Our target was a PEGA domain-containing protein from an unclassified member of the Acidobacteriota, and the sequence we used may be just one domain of it. The site was a face of beta strands and neighbouring loops, where hydrophobic and aromatic side chains lay among charged ones. The binder was a nanobody of 115 residues.

Here is the target: MKLSPRLALAVLPALVLAVGGCRQHAWDGECDAVVLNTSQCAVTVFVDGWEAVTVEPDRTRTVDNIGSGRHILESKDPTGRLLERRYIELRGGEDYYWHIDSCAPQ

And here is the starting nanobody: QVQLVESGGGLVQAGGSLRLSCAASGFTFKHAFVYWYRQAPGKEREWVAAIAIRRDYTEYADSVKGRFTISRDNAKNTVYLQMNSLKPEDTAVYYCYVDLDKEYWGQGTQVTVSA

Here is the predicted structure of the unmutated complex.
């Protein structure tokens, strides 16, 4: 009498979902940073050390496709002075809204 | 074609209320905002409030927080500014504004708050 080998049920770990980024969730699931500048100065925004956009007074700009996970956002005035540094973490499909209403270092 | 038309301005006594409307159509940008600005005689234009059209997000100037409420009705393509506890310093022409490929301004509606 021959015993049939048991088929092991392969359970895929959720680690694939834990890597989850905008690329893995949805196809409108880009992680964007949306910068509203109601201050009186132009503000340059940096994402992970890279210059991304300069936002003039009373303007709104989007930095598309910054990726999921941890980011360092920085804002600088026209003289290059650091105004604010933020440490953020985004889930896939999550947008970040940043309202800048002051030209003073935070 | 972007169109912005304000209405609802008028004369009101201090402590009173007004509701402004901005008919705002001709754009479908994902992150579009409608802003309210105001300008009093002899003063620079001042931001008042902003609302995202396609997301649940609002912001207010400190001078109006707790007194003004911005809202929208997307079925009517209309943004509202409910102004309560009005003060004489709220006297201004109120403009709605959209920043897209360029800056679009409405013609303005006068709000006058008497002491």
């Amino acid at each position: 009498m021959k015993l049939s080998p048991r088929l092991a049920l392969a359970v895929l770990p959720a680690l694939v979902l834990a890597v989850g980024g905008c690329r893995q969730h949805a196809w409108d699931g880009e992680c964007d940073a949306v910068v509203l500048n109601t201050s009186q100065c132009a503000v340059t925004v940096f994402v992970d050390g890279w210059e991304a956009v300069t936002v003039e007074p009373d303007r709104t700009r989007t930095v598309d496709n910054i990726g999921s996970g941890r980011h360092i956002l920085e804002s600088k005035d026209p003289t290059g002075r650091l105004l604010e540094r933020r440490y953020i973490e985004l889930r896939g499909g999550e947008d970040y809204y940043w309202h800048i209403d002051s030209c003073a270092p935070q | 074609q972007v169109q912005l038309v304000e209405s609802g301005g008028g004369l009101v006594q201090a402590g009173g209320s007004l509701r402004l409307s901005c008919a705002a159509s001709g754009f479908t940008f994902k992150h579009a905002f409608v802003y309210w600005y105001r300008q009093a005689p002899g003063k620079e234009r001042e931001w008042v409030a902003a609302i995202a059209i396609r997301r649940d997000y609002t912001e207010y100037a400190d001078s109006v927080k707790g007194r003004f409420t911005i809202s929208r009705d997307n079925a009517k393509n209309t943004v509202y500014l409910q102004m309560n506890s009005l003060k004489p310093e709220d006297t201004a022409v109120y403009y709605c504004y959209v920043d897209l490929d360029k800056e679009y301004w409405g013609q303005g509606t006068q709000v006058t708050v008497s002491a």

Residues are numbered sequentially along each chain, without an antibody numbering scheme. All the structures, and every gain or loss in binding, came from computation, and none was checked by experiment. Each mutant carried one substitution in the nanobody and was compared with the parent, meaning the best design up to that point.

We begin in CDR2 with A52P, which was predicted to impair binding severely. The alanine had made no lasting contact with the target, and the proline mutant could not be docked with confidence. Proline restricts the backbone and has no amide hydrogen, so it may have disturbed the shape of CDR2. The parent stayed as it was.

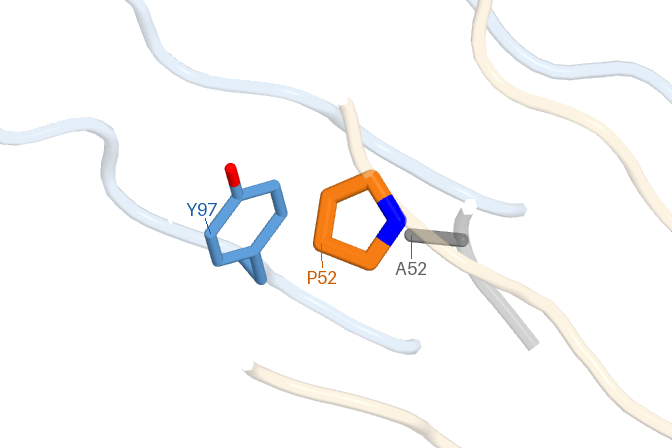
A52P near the target's Y97, with the old side chain in gray, the new one in orange and target residues in blue. These views use one predicted model apiece and draw its polar contacts as dashes; the discussion ignores those that don't recur across predictions.

For Y57I, also in CDR2, the prediction was a large loss of binding. The tyrosine had rested against the target's L36 and Y97, whereas isoleucine gave no reliable model of the complex. A shorter, branched side chain probably could not cover that patch as a flat ring did, and the tyrosine was retained.

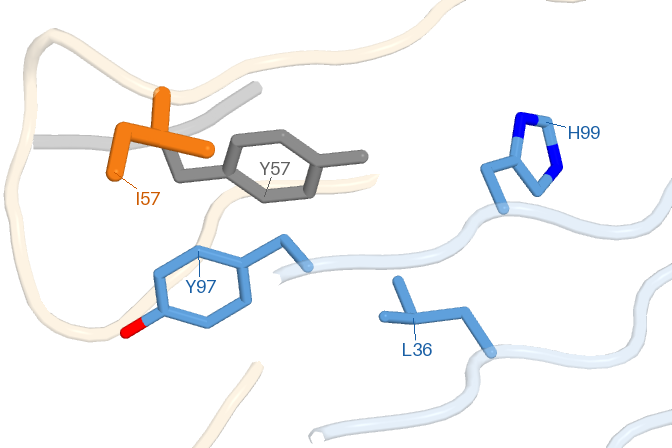
Y57I, with the mutant laid onto the parent's pose, beside the target's L36, Y97 and H99.

R55K, in the same loop, was predicted to improve binding. The arginine had formed a salt bridge with the target's D95 and leaned on its Y97, and the lysine did the same. The contacts therefore did not explain the gain, although the slimmer lysine may have fitted more easily. This mutant became the parent.

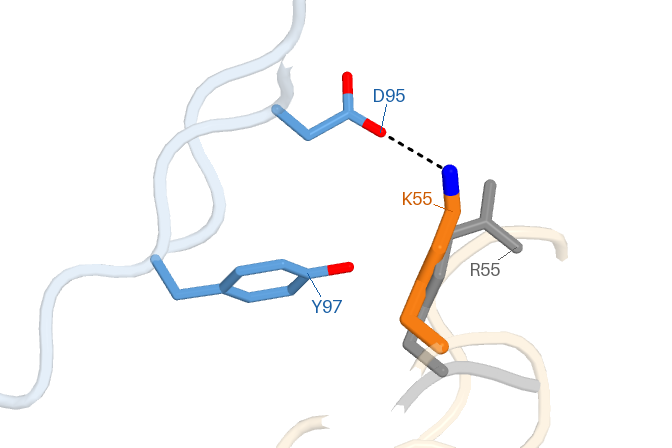
R55K with the target's D95 and Y97.

With Y57F, binding was predicted to be impaired. Phenylalanine still lay against the target's L36 and Y97, but the nanobody's H31 no longer packed against target D32. The ring apparently preserved more of the fit than isoleucine had. The hydroxyl seemed to matter too, though it had shown no steady hydrogen bond to the target. Tyrosine stayed.

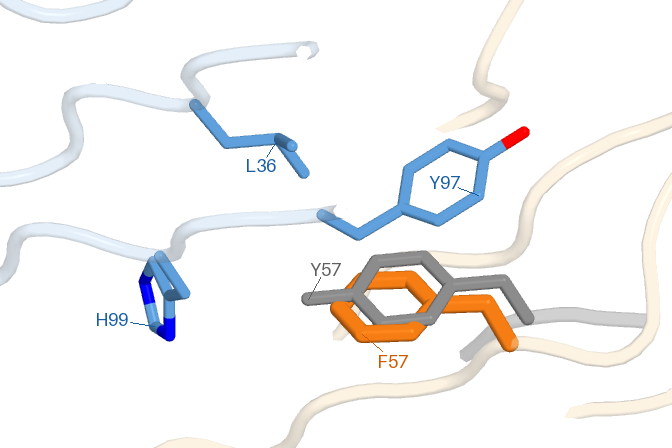
Y57F with the target's L36, Y97 and H99.

K55G was predicted to impair binding greatly. Glycine gave up both the salt bridge to the target's D95 and the packing against its Y97. The position seemed to need a long, positive side chain, and glycine may also have loosened the loop. The parent kept its lysine.

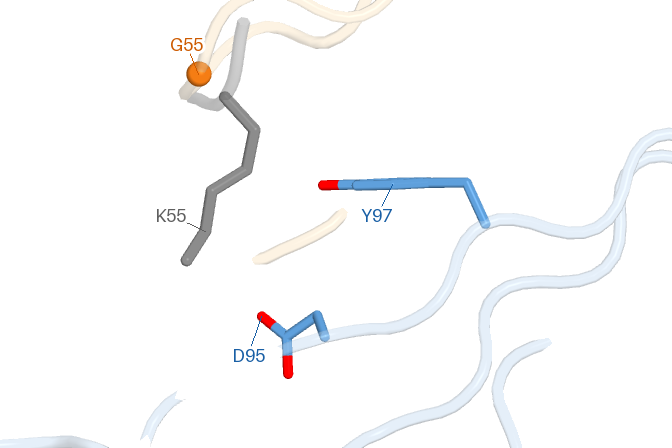
K55G with the target's D95 and Y97.

Over in CDR3, E103R was predicted to improve binding. The glutamate had packed against the target's R59. Arginine did so as well, despite their like charges, and added a hydrogen bond to the backbone of target P57, while the nanobody's Y97 gained packing against target D58. These changes need not have caused the gain: simply removing a negative charge near the target's E56 and D58 may have helped. R103 was carried forward, joining K55.

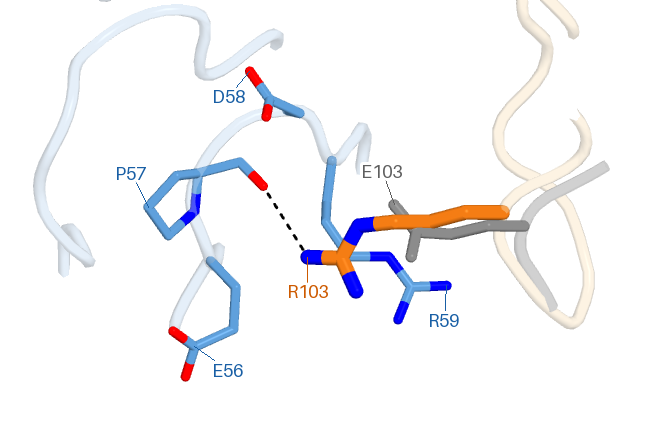
E103R with the target's E56, P57, D58 and R59.

In CDR1, K30R left predicted binding essentially unchanged. The lysine had paired with the target's D32, and arginine paired with both D32 and D95. Meanwhile, the nanobody's F33 lost contact with target V34 and T60, which may have offset the added salt bridge. The substitution was not adopted.

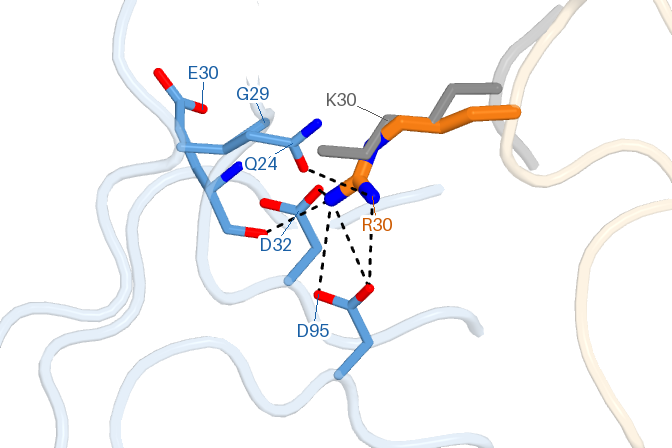
K30R with the target's D32 and D95, and nearby Q24, G29 and E30.

A52P, now made in the parent carrying K55 and R103, was predicted to impair binding, though less drastically than before. Neither alanine nor proline held a steady contact with the target. That again suggested a cost in loop shape, and alanine remained.

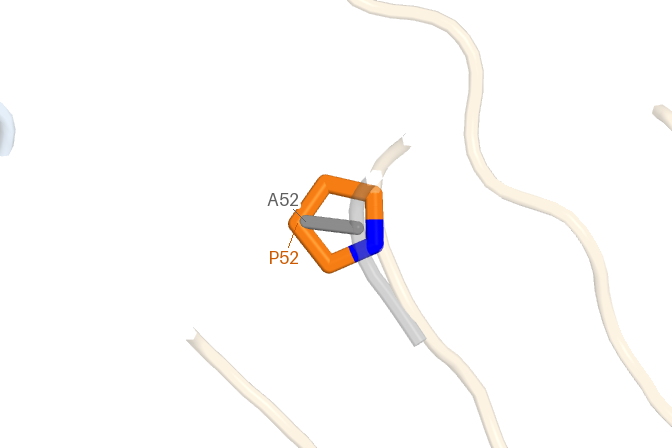
A52P, with no target residue close enough to be drawn.

F33V, in CDR1, brought a predicted improvement in binding. The phenylalanine had touched the target's V34, L36, T60 and Y97, and valine reached only L36 and T60. Other nanobody residues, however, picked up packing: Y35 against target T38, W47 against target D101, and A52 against target Y97. Perhaps the bulky ring had held the surfaces apart, and valine let them settle together. This mutant, with V33, K55 and R103, became the parent.

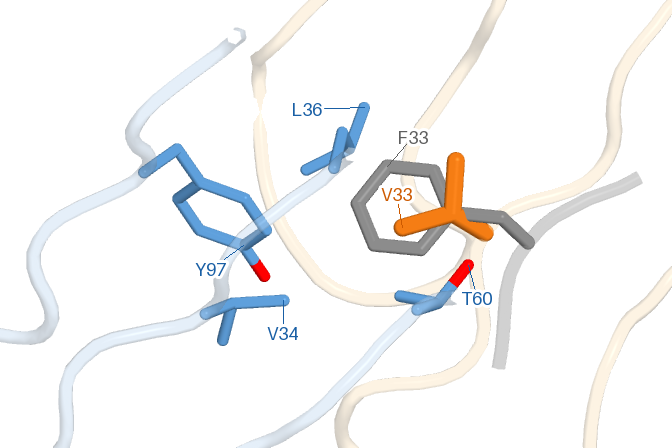
F33V with the target's V34, L36, T60 and Y97.

When K30R was made in this parent, it was predicted to have no appreciable effect on binding. Lysine and arginine each formed a salt bridge with the target's D32, so either positive side chain seemed to serve. Lysine stayed in place.

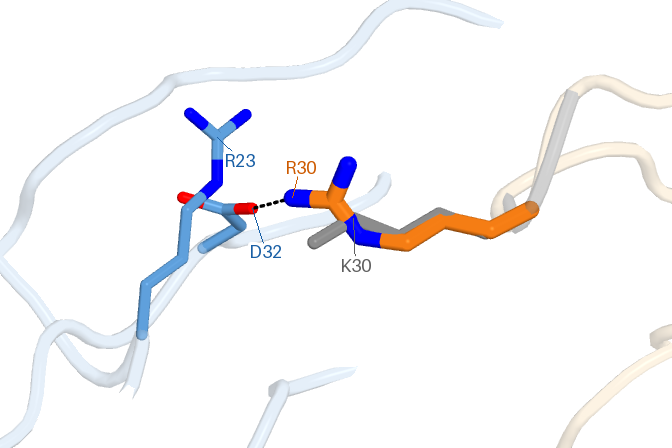
K30R with the target's R23 and D32.

Next door, F29L was predicted to impair binding sharply. The phenylalanine had only grazed the target's T62, and leucine made no steady contact. The larger changes were in the neighbours: the nanobody's K30 lost its salt bridge to target D32, and H31 lost its hydrogen bond and packing there. A new salt bridge from the nanobody's R54 to target D95 did not compensate. F29 probably supported CDR1 from within, as this residue often does in antibody domains, and it was kept.

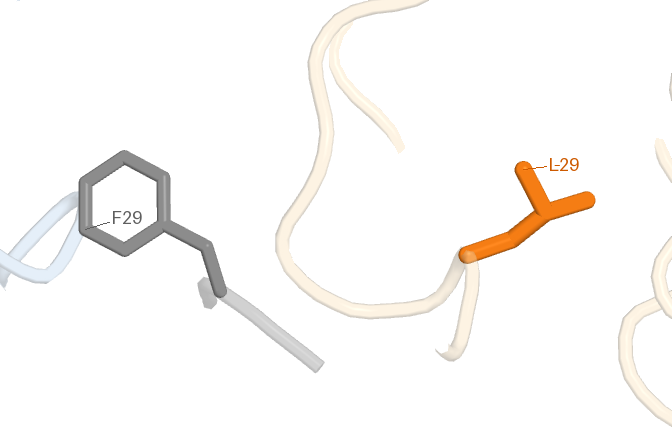
F29L, with the parent laid onto the mutant's pose and no target residue close enough to be drawn.

Back in CDR3, D99F was predicted to impair binding. The aspartate had formed salt bridges with the target's R59 and R61 and a hydrogen bond to the backbone of its T60. Phenylalanine could only rest against the arginines. The nanobody also lost the salt bridge from R45 to target D58 and the packing of R103 against target R59. Bulk was apparently a poor replacement for negative charge here, and the parent was unchanged.

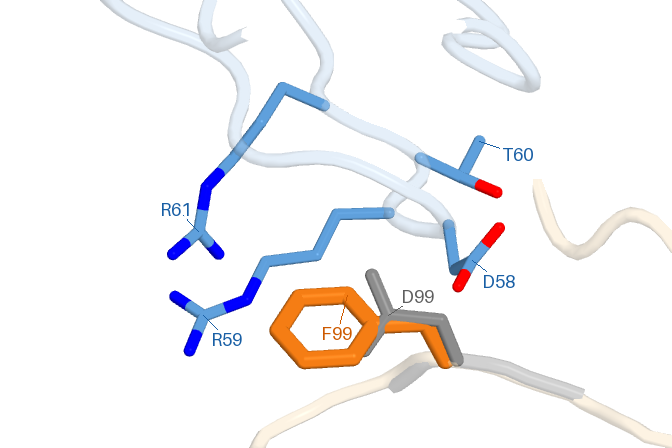
D99F with the target's D58, R59, T60 and R61.

Y57L, in CDR2, carried a large predicted penalty in binding. Where tyrosine had covered the target's L36 and Y97, leucine left the docking uncertain, just as isoleucine had. Hydrophobicity alone appeared insufficient at this position, so tyrosine remained.

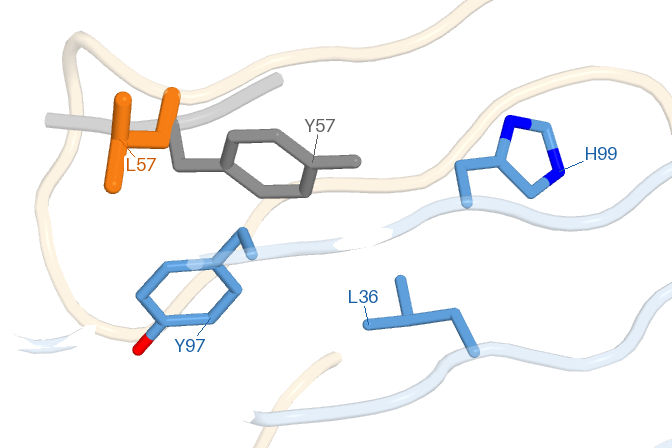
Y57L with the target's L36, Y97 and H99.

K55G, repeated in the parent with V33 and R103, was again predicted to impair binding severely. The salt bridge to the target's D95 and the packing against its Y97 both disappeared. The gains elsewhere had evidently not made the lysine dispensable, and it was retained.

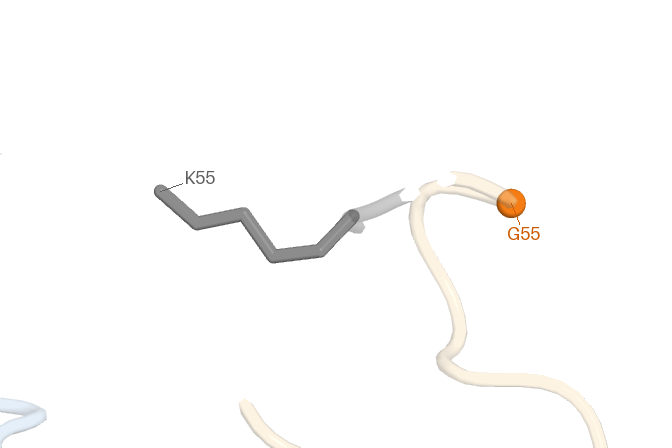
K55G, with the parent laid onto the mutant's pose and no target residue close enough to be drawn.

Y97T, in the nanobody's CDR3, was predicted to impair binding greatly. This tyrosine had packed against the target's D58 and hydrogen-bonded to its backbone. Threonine also has a hydroxyl, but it was probably too short to reach, and it held no contact. Packing was also lost between the nanobody's V33 and target T60, and between its W47 and target D101, suggesting that the tyrosine steadied the wider interface. It stayed.

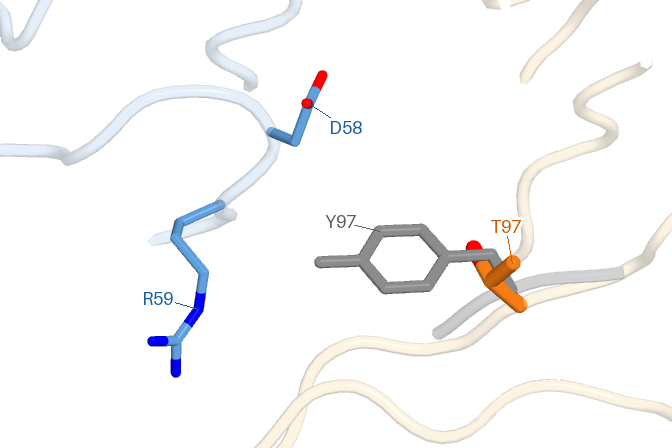
The nanobody's Y97T with the target's D58 and R59.

For R103Q, predicted binding was about the same as the parent's. Glutamine kept the packing against the target's R59, but lost the hydrogen bond to the backbone of P57 and removed the like-charge pairing with R59. Those effects may have cancelled, or the earlier gain may have come mostly from losing the glutamate. Arginine was kept.

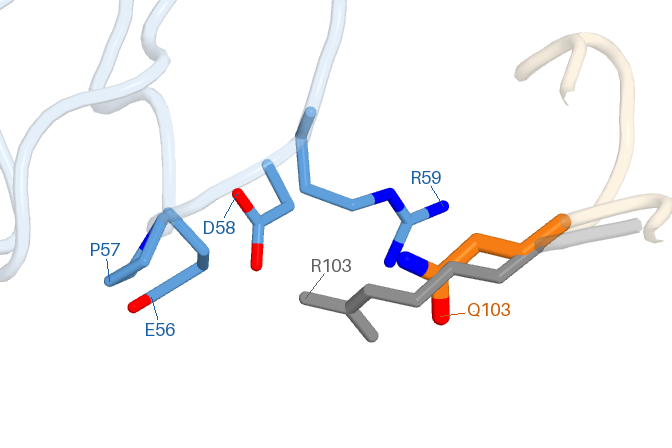
R103Q with the target's E56, P57, D58 and R59.

The best design overall thus carried F33V, R55K and E103R. It was predicted to bind far better than the starting nanobody, and its interface was modelled with confidence.

Here is its sequence: QVQLVESGGGLVQAGGSLRLSCAASGFTFKHAVVYWYRQAPGKEREWVAAIAIRKDYTEYADSVKGRFTISRDNAKNTVYLQMNSLKPEDTAVYYCYVDLDKRYWGQGTQVTVSA

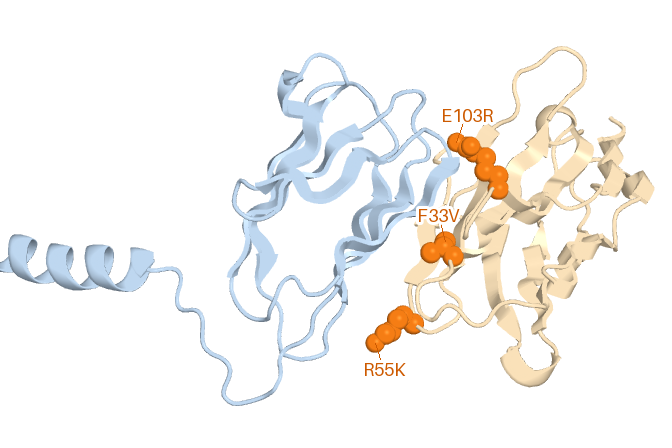
The final complex, with the target in pale blue, the nanobody in pale orange and the side chains that differ from the start as orange spheres.

So what did this target want from a binder? The predictions favored charges matched to the edges of the site: lysine or arginine at nanobody position 30 for target D32, lysine at 55 for target D95, and aspartate at 99 for target R59 and R61. They favored tyrosine at 57, over target L36 and Y97, and tyrosine at 97, against target D58. Between those anchors, the smaller valine suited position 33 better than phenylalanine. At 103, arginine was preferred to glutamate, and glutamine did about as well as arginine. The nanobody's H31, Y35, Y37, R45, W47 and E59 also lined the modelled interface, but were never varied.

The predictions argued against glycine at 55, aliphatic side chains or a missing hydroxyl at 57, a short side chain at 97, and a hydrophobic ring at 99. They also disfavored leucine at 29 and proline at 52, where residues with little direct contact probably held the binding loops in shape.